Client: The target is a Rap1a immunity protein domain-containing protein from an unclassified Synechococcus.

Target sequence: MRNQSIKTLALLGGLLLATTTAKAENPYDPNSYWFGFTAGAGATLCQSVKAGIISKANGVSVFDGIRESFETDPKITEFKDDFLVAFQILKKSPDCNGVIE

Starting minibinder: MTLNELIFEIGIFFGEYFVPYGGPKFDSPEDREEVVEEFFNLTKDKDFLKYIMKSILARLENANDGKDDELIEFWKKIFGL

Computed backbone of the complex, before any changes:
Amino acid sequence: MRNQSIKTLALLGGLLLATTTAKAENPYDPNSYWFGFTAGAGATLCQSVKAGIISKANGVSVFDGIRESFETDPKITEFKDDFLVAFQILKKSPDCNGVIE
Amino acid sequence: MTLNELIFEIGIFFGEYFVPYGGPKFDSPEDREEVVEEFFNLTKDKDFLKYIMKSILARLENANDGKDDELIEFWKKIFGL
């Protein structure tokens, strides 16, 4: 039971990254990565607020934290344009009303 | 683990979604809008969302020295795991 979950997580997170990197000339595109990061985190956040799992206030606070990271964290601030592209698309969704605006 | 940390881990999962393909090219705004729409469709699918959450929480549970056991169980309950 626990071993099945560990294998699944390792396959998704660790093995896929290692295997892809070893096989491709340039398998990592950080612009696509940080765009996908923002889009996925944002969509999940909006759906969780809509479902009542997370409060609207907490949803706003969490997304603001993501934005602040792209503004201030030297490891990722060079990808803030990718964040902004995802942000502009997310805020157009009615599912994100009051959460991502 | 805080809500911020959980959502950050989910973002990592979706960012890594593109790594096996070497990253999709976003040659137009329509390509980017299609990805966001796909991610909304995936996160509306409760079976897929449960799968992601189960995988993330299992990894964190195995790395956990017992410090976050109650919080991990809370998130399992919230997501119906």

Consultant: All structures and outcomes here are computed predictions, untested by experiment.

Client: The first trial combines F8K, F14L, S28N and F40L. How does it fare?

Consultant: It is predicted to bind more tightly and becomes the reference. The binder repositions, and on its first helix Lys8 trades the old phenylalanine's contact with target Phe37 for packing against Gly65 and a salt bridge to Glu68. Leu14 reaches target Ala41, Thr44 and Leu45, where phenylalanine lay on Gly40. On the second helix, Leu40 keeps target Ala43 and Gln47, adding a backbone hydrogen bond to the latter, but gives up Leu90, Ser93 and Cys96. Binder Asn28 makes no lasting contact. No single mutation can take the credit.

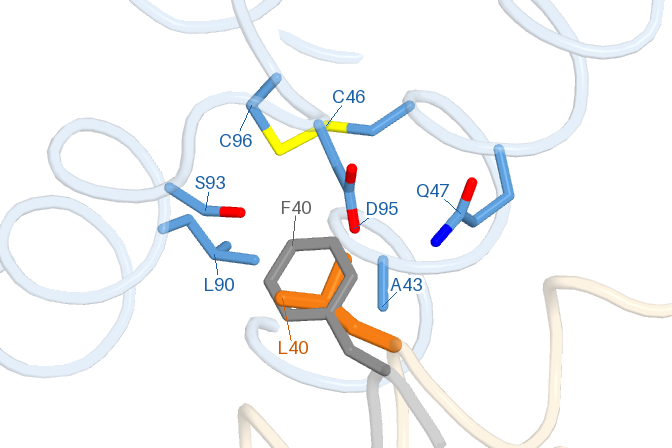
F40L near target Ala43, Gln47 and Leu90, with the old side chain gray, the new one orange and target residues blue. Only one of the repeated predictions is pictured each time, with dashes for its possible hydrogen bonds; the text follows the consensus of the predictions, so the two can differ.

Client: What does L14E do?

Consultant: The calculation disfavors it. Glutamate only grazes target Gly40, Ala41 and Thr44, where leucine sat against Ala41, Thr44 and Leu45. This largely nonpolar patch probably offers a charge little compensation for the water it must shed.

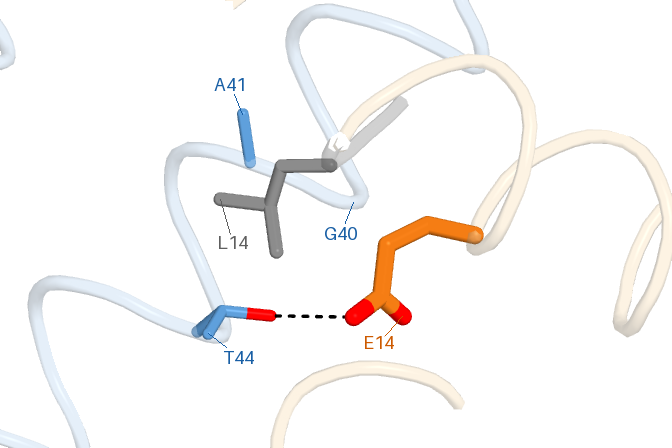
L14E beside target Gly40, Ala41 and Thr44.

Client: And F13L, L14F, G15L and F48K together?

Consultant: That design is predicted to bind more weakly. Binder Phe14 keeps target Ala41 and Thr44 but misses Leu45, while Leu15 meets Tyr33, Gly36 and Phe37, where glycine only brushed the surface. Binder Lys48 loses the phenylalanine's contact with target Ile6, and position 13 has no steady partner either way. The binder moves, possibly to accommodate the bulk at 14 and 15, but the mutations can't be separated here.

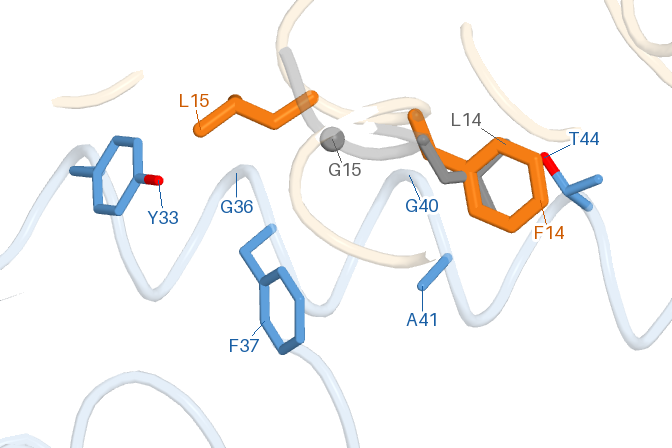
L14F and G15L with target Tyr33, Phe37, Ala41 and Thr44.

Client: What about G15M alone?

Consultant: It is disfavored by the calculation. Methionine lies against target Tyr33 and Phe37, but the binder shifts, parting its Ile7 from target Ser61 and its Lys8 from Gly65 and Glu68. Glycine, with no side chain, seems to let the first helix sit close, so a new local contact can cost others farther along.

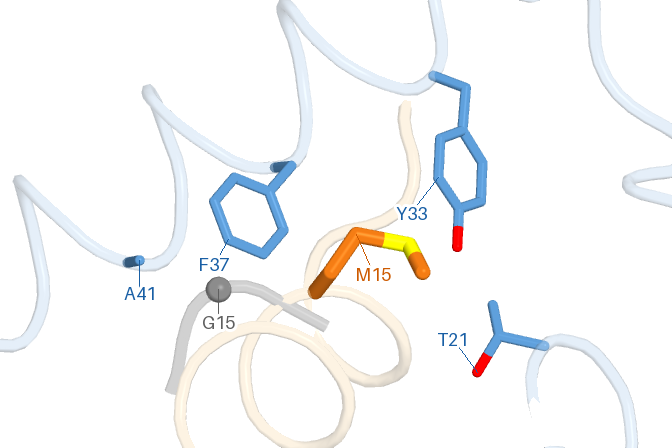
G15M among target Tyr33, Phe37 and Ala41.

Client: How do L14F, P20I, V36L and Y51M fare as a set?

Consultant: Predicted binding is much weaker. Binder Phe14 rests on target Gly40 instead of the patch leucine filled. Binder Ile20 touches target Leu17, but proline's backbone hydrogen bond to Tyr28 is gone. Binder Leu36 adds target Ala39 to valine's partners Phe35, Ile89 and Leu90, and position 51 stays unengaged. The binder moves, and its Ile7 and Lys8 lose the same partners as with G15M. Any of these mutations could contribute.

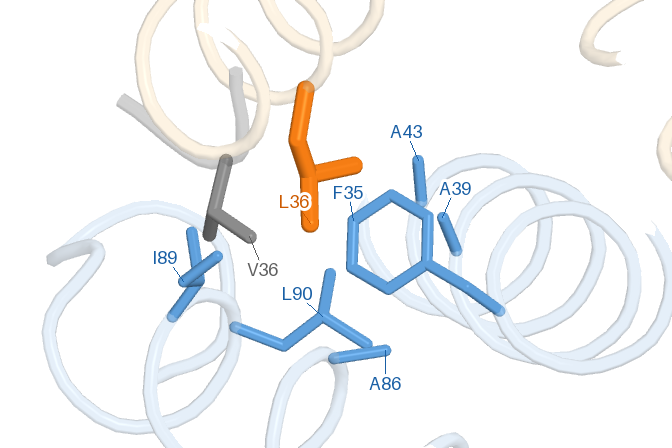
V36L with target Phe35, Ala39, Ile89 and Leu90.

Client: What happens with L40I?

Consultant: Predicted binding is about the same, so Leu40 stays. Isoleucine keeps target Ala43 and the backbone hydrogen bond to Gln47, while trading its packing on Gln47 for Asp95. The site appears to accept either of these equally sized nonpolar side chains.

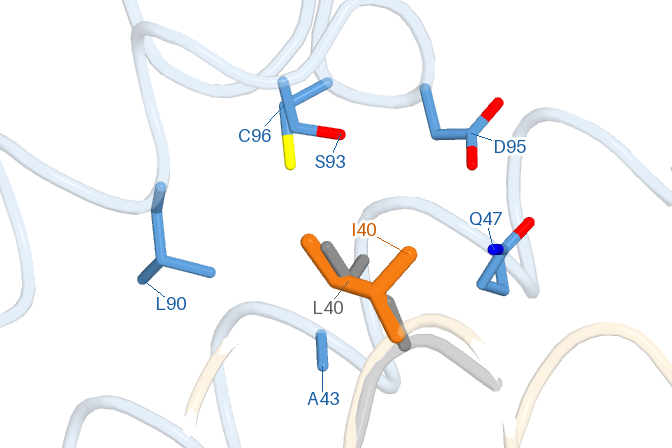
L40I near target Ala43, Gln47 and Asp95.

Client: And I12M?

Consultant: The calculation favors it, and it joins the reference. Isoleucine on the first helix only skimmed target Phe37, whereas methionine settles against both Trp34 and Phe37. Its longer, flexible side chain probably fits those rings better. On the fourth helix, binder Ile78 and Phe79 also gain contact with target Ile54 and Ile53, respectively.

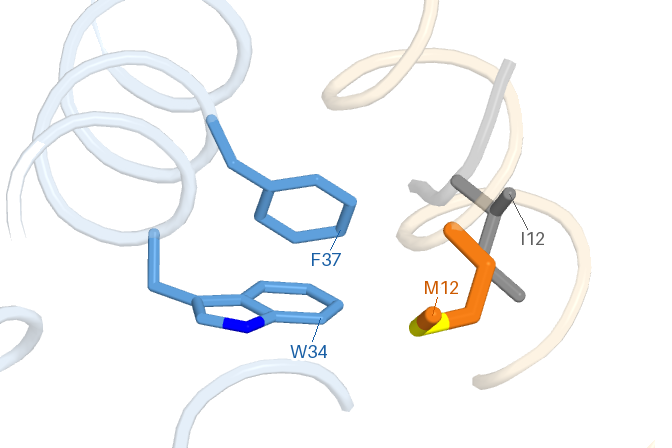
I12M beside target Trp34 and Phe37.

Client: What comes of G11V?

Consultant: It is strongly disfavored by the calculation. Glycine lay just within reach of target Phe37, Ala41, Val62 and Ile66, and valine presses on Phe37, Val62 and Ile66. That sounds like good hydrophobic packing, but the binder is displaced and its Lys8 loses Gly65 and the Glu68 salt bridge. There is probably too little room for a branched side chain.

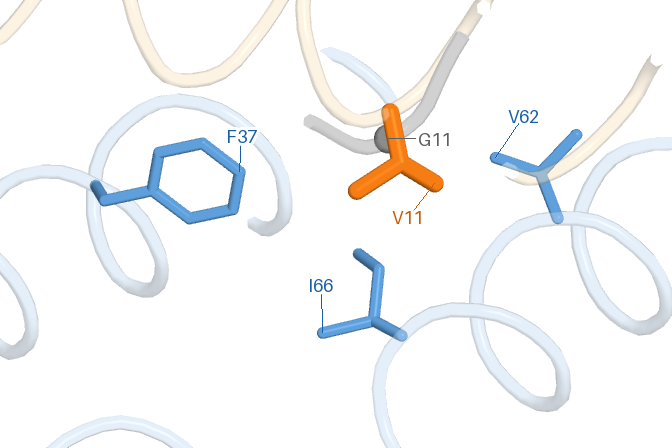
G11V with target Phe37, Val62 and Ile66.

Client: Does N41W change anything?

Consultant: The calculation is essentially indifferent, so it isn't kept. Neither residue at this second-helix position holds a contact with the target, leaving the large ring without a partner. The binder shifts, its Tyr21 leaving target Leu9 and its Phe26 losing a backbone hydrogen bond to Ser32, at no evident cost.

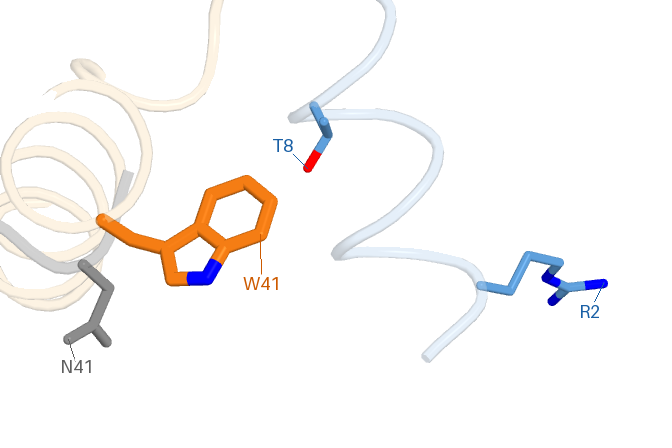
N41W with target Arg2 and Thr8.

Client: What about L14F by itself?

Consultant: This design is predicted to bind more weakly. The ring sits on target Gly40, abandoning leucine's partners Ala41 and Leu45. The binder slides, regaining some of the starting design's contacts but losing its Ile7 contact with target Ser61 and its Lys8 contacts with Gly65 and Glu68. Together with L14E, this suggests that position 14 needs leucine's shape as well as its nonpolar character.

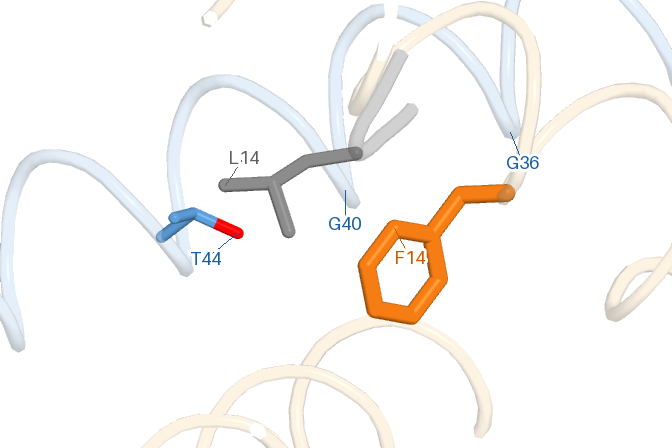
L14F near target Gly36, Gly40 and Thr44.

Client: How does G15D do?

Consultant: It is predicted to bind far more weakly. Aspartate touches and hydrogen bonds to target Tyr33, but the binder shifts and its Lys8 leaves Gly65 and Glu68, pairing with Asp73 instead. Methionine was also disfavored here, so lack of space is the likely shared problem, perhaps worsened by a charge near target Phe37.

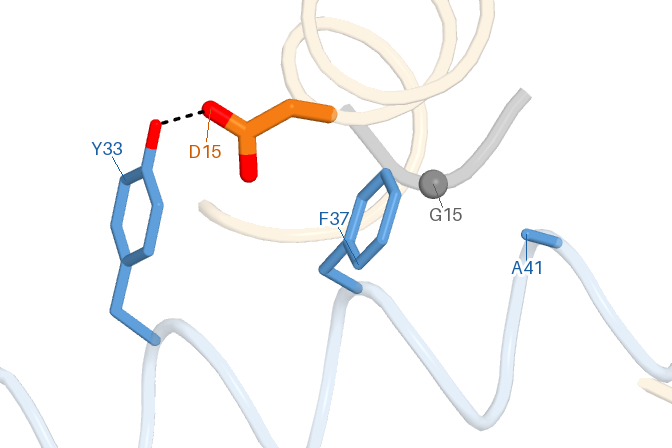
G15D among target Tyr33, Phe37 and Ala41.

Client: And Y17F?

Consultant: Predicted binding hardly changes, and the tyrosine stays. Removing the hydroxyl leaves this first-helix residue without its contact with target Leu17, which apparently contributes little.

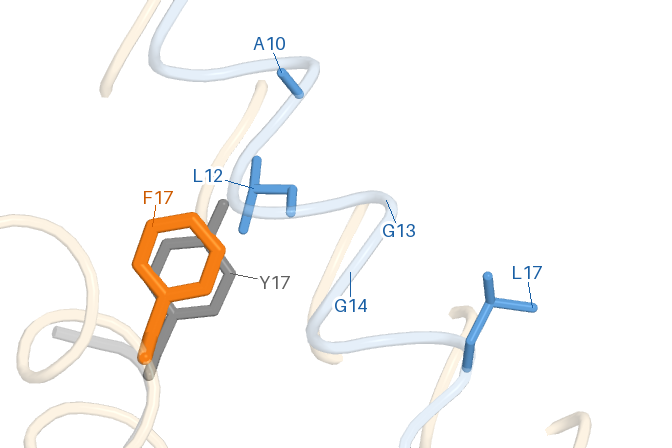
Y17F near target Leu12, Gly14 and Leu17.

Client: What do I10R, D27E, E33Q and S55R do together?

Consultant: The calculation disfavors them heavily. Binder Arg10 loses isoleucine's nonpolar contact with target Val62. In the loop, binder Glu27 leaves the like-charged target Asp29 but also drops aspartate's hydrogen bonds to Ser32. Binder Gln33 keeps target Ile89 but, being neutral, cannot form the Lys92 salt bridge. Position 55 has no partner before or after. The binder also moves and its Lys8 releases target Glu68, so there are several possible causes.

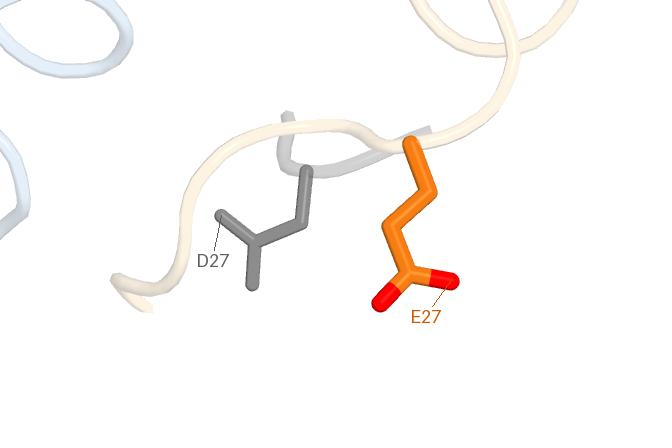
D27E, with no target residue close enough to be drawn.

Client: And the combination of P24A, F26Y, K46D and F79L?

Consultant: Much weaker binding is predicted, with the binder in a different position. In its loop, residue 24 remains marginal, while Tyr26 keeps target Phe35 and trades Ser32 and Gly36 for Asn31 and a hydrogen bond to Asp82. Binder Asp46 loses lysine's hydrogen bond to the target Ala51 backbone and only brushes Ala51 and Ile53. Binder Leu79 just reaches target Ile53, where phenylalanine covered Ile53 and Ile54. Shorter side chains may loosen this edge, though none is tested alone.

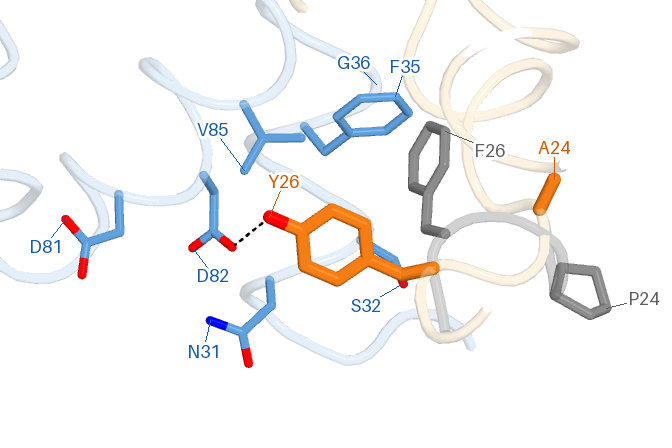
F26Y and P24A with target Asn31, Ser32, Phe35 and Asp82.

Client: What is the effect of R59M?

Consultant: It is neither favored nor disfavored, so the reference stands. On the third helix, arginine grazes target Leu17 and methionine grazes Leu11 and Gly14, so the position looks peripheral. Contacts lost elsewhere, including binder Met12 with target Trp34 and binder Glu33 with target Lys92, carry no clear penalty.

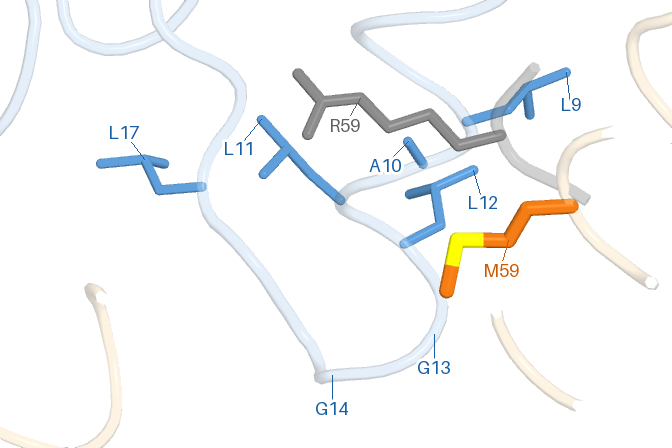
R59M near target Leu11, Gly14 and Leu17.

Client: How about F18I?

Consultant: Tighter binding is predicted, and this becomes the reference. Phenylalanine on the first helix touched target Gly40 and Thr44, while isoleucine keeps only Gly40. The binder resettles, with salt bridges from its Arg32 to target Asp82 and from its Asp68 to target Arg2. The smaller side chain may let the helices sit together better, though the local contacts alone don't explain the gain.

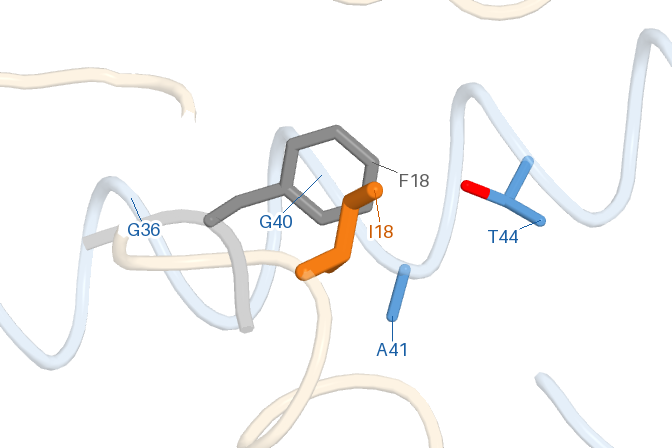
F18I beside target Gly36, Gly40 and Thr44.

Client: What happens with E9L, I18F, P20E and D31S?

Consultant: The set is strongly disfavored by the calculation. Binder Leu9 loses glutamate's salt bridge to target Arg2, Glu20 loses proline's contact with target Leu17, and position 31 still has no partner. Binder Phe18 stays on target Gly40 but undoes a favored mutation, which may account for some of the drop. The binder shifts, breaking its salt bridges from Glu33 to target Lys92 and from Asp68 to target Arg2.

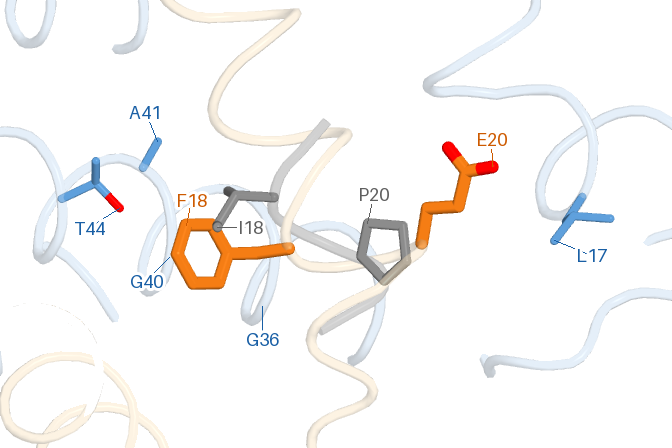
I18F and P20E with target Leu17, Gly40 and Thr44.

Client: And D27E on its own?

Consultant: It is predicted to bind about as tightly, and isn't carried forward. Aspartate now only skims target Asp29 and Ser32, and the longer glutamate leans on Tyr28. This hints that the other mutations drove the earlier loss in combination, although that reference had a more engaged Asp27.

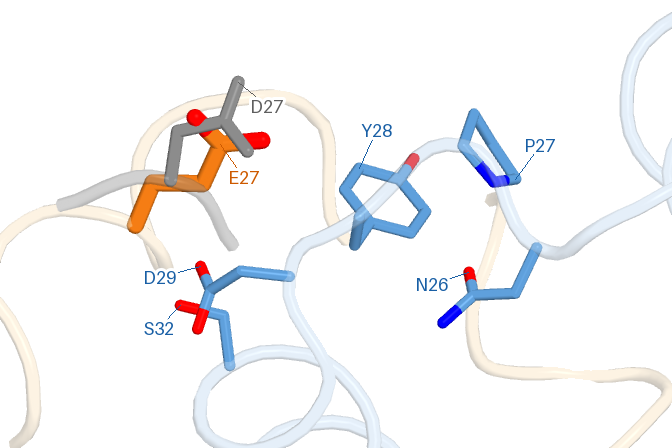
D27E near target Tyr28, Asp29 and Ser32.

Client: What does E9K do?

Consultant: The calculation finds little difference, so Glu9 stays. Reversing the charge ends its salt bridge to target Arg2, and binder Asp68 loses Arg2 as well. Those pairings seem dispensable, perhaps because water competes for them.

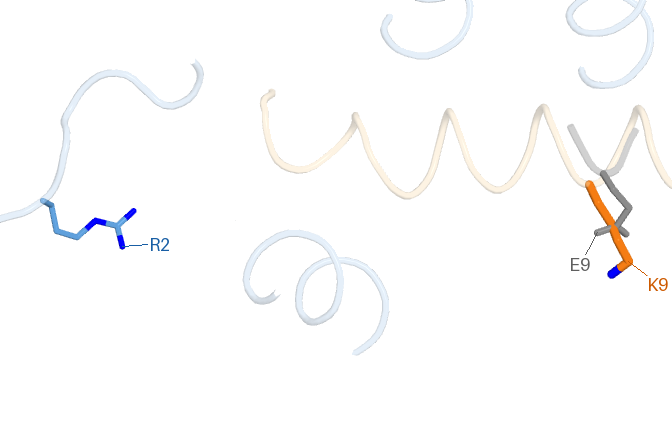
E9K with target Arg2.

Client: Which design is best overall?

Consultant: The reference after F18I, which is predicted to bind far more tightly than the start, with a confidently modelled interface. It carries F8K, I12M, F14L, F18I, S28N and F40L.

Its sequence: MTLNELIKEIGMFLGEYIVPYGGPKFDNPEDREEVVEEFLNLTKDKDFLKYIMKSILARLENANDGKDDELIEFWKKIFGL

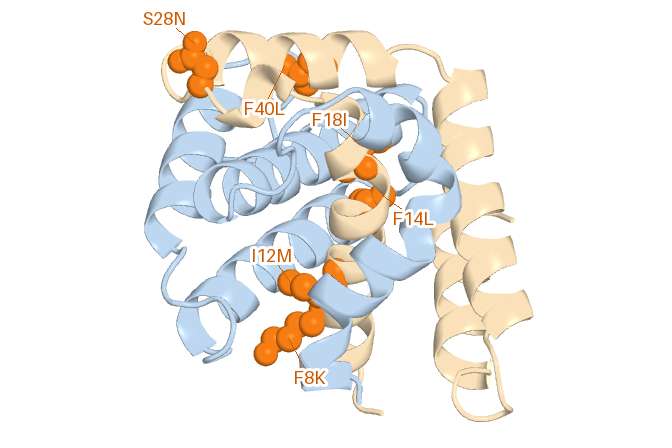
The final complex, with the target pale blue, the binder pale orange and side chains that differ from the start as orange spheres.

Client: So what does this target want from a binder?

Consultant: The predictions favor a close-fitting, mostly nonpolar first helix. That means glycine at binder positions 11 and 15, flexible methionine at 12 against target Phe37, leucine at 14 against Leu45, and isoleucine over phenylalanine at 18 against Gly40. Binder Ile7 and Ile10 cover target Val62, and Lys8 pairs with target Glu68. Many disfavored designs lose that pairing, though it may simply mark a well-seated helix.

In the modelled complex, the second helix sets Val36 against target Phe35, Ile89 and Leu90, Phe39 against Gly36, Ala39 and Gly40, and Leu40 against Ala43 and Gln47, where isoleucine serves equally well. Binder Phe26, Lys46 and Phe79 line the edges and seem worth keeping, though they were only changed as a group.

The predictions argue against adding side chains at 11 or 15 and against glutamate or phenylalanine at 14, while the mutations tried singly at 9, 17, 27, 41 and 59 make little difference. Above all, they favor side chains that let the first helix stay seated over those that add a contact by pushing it aside.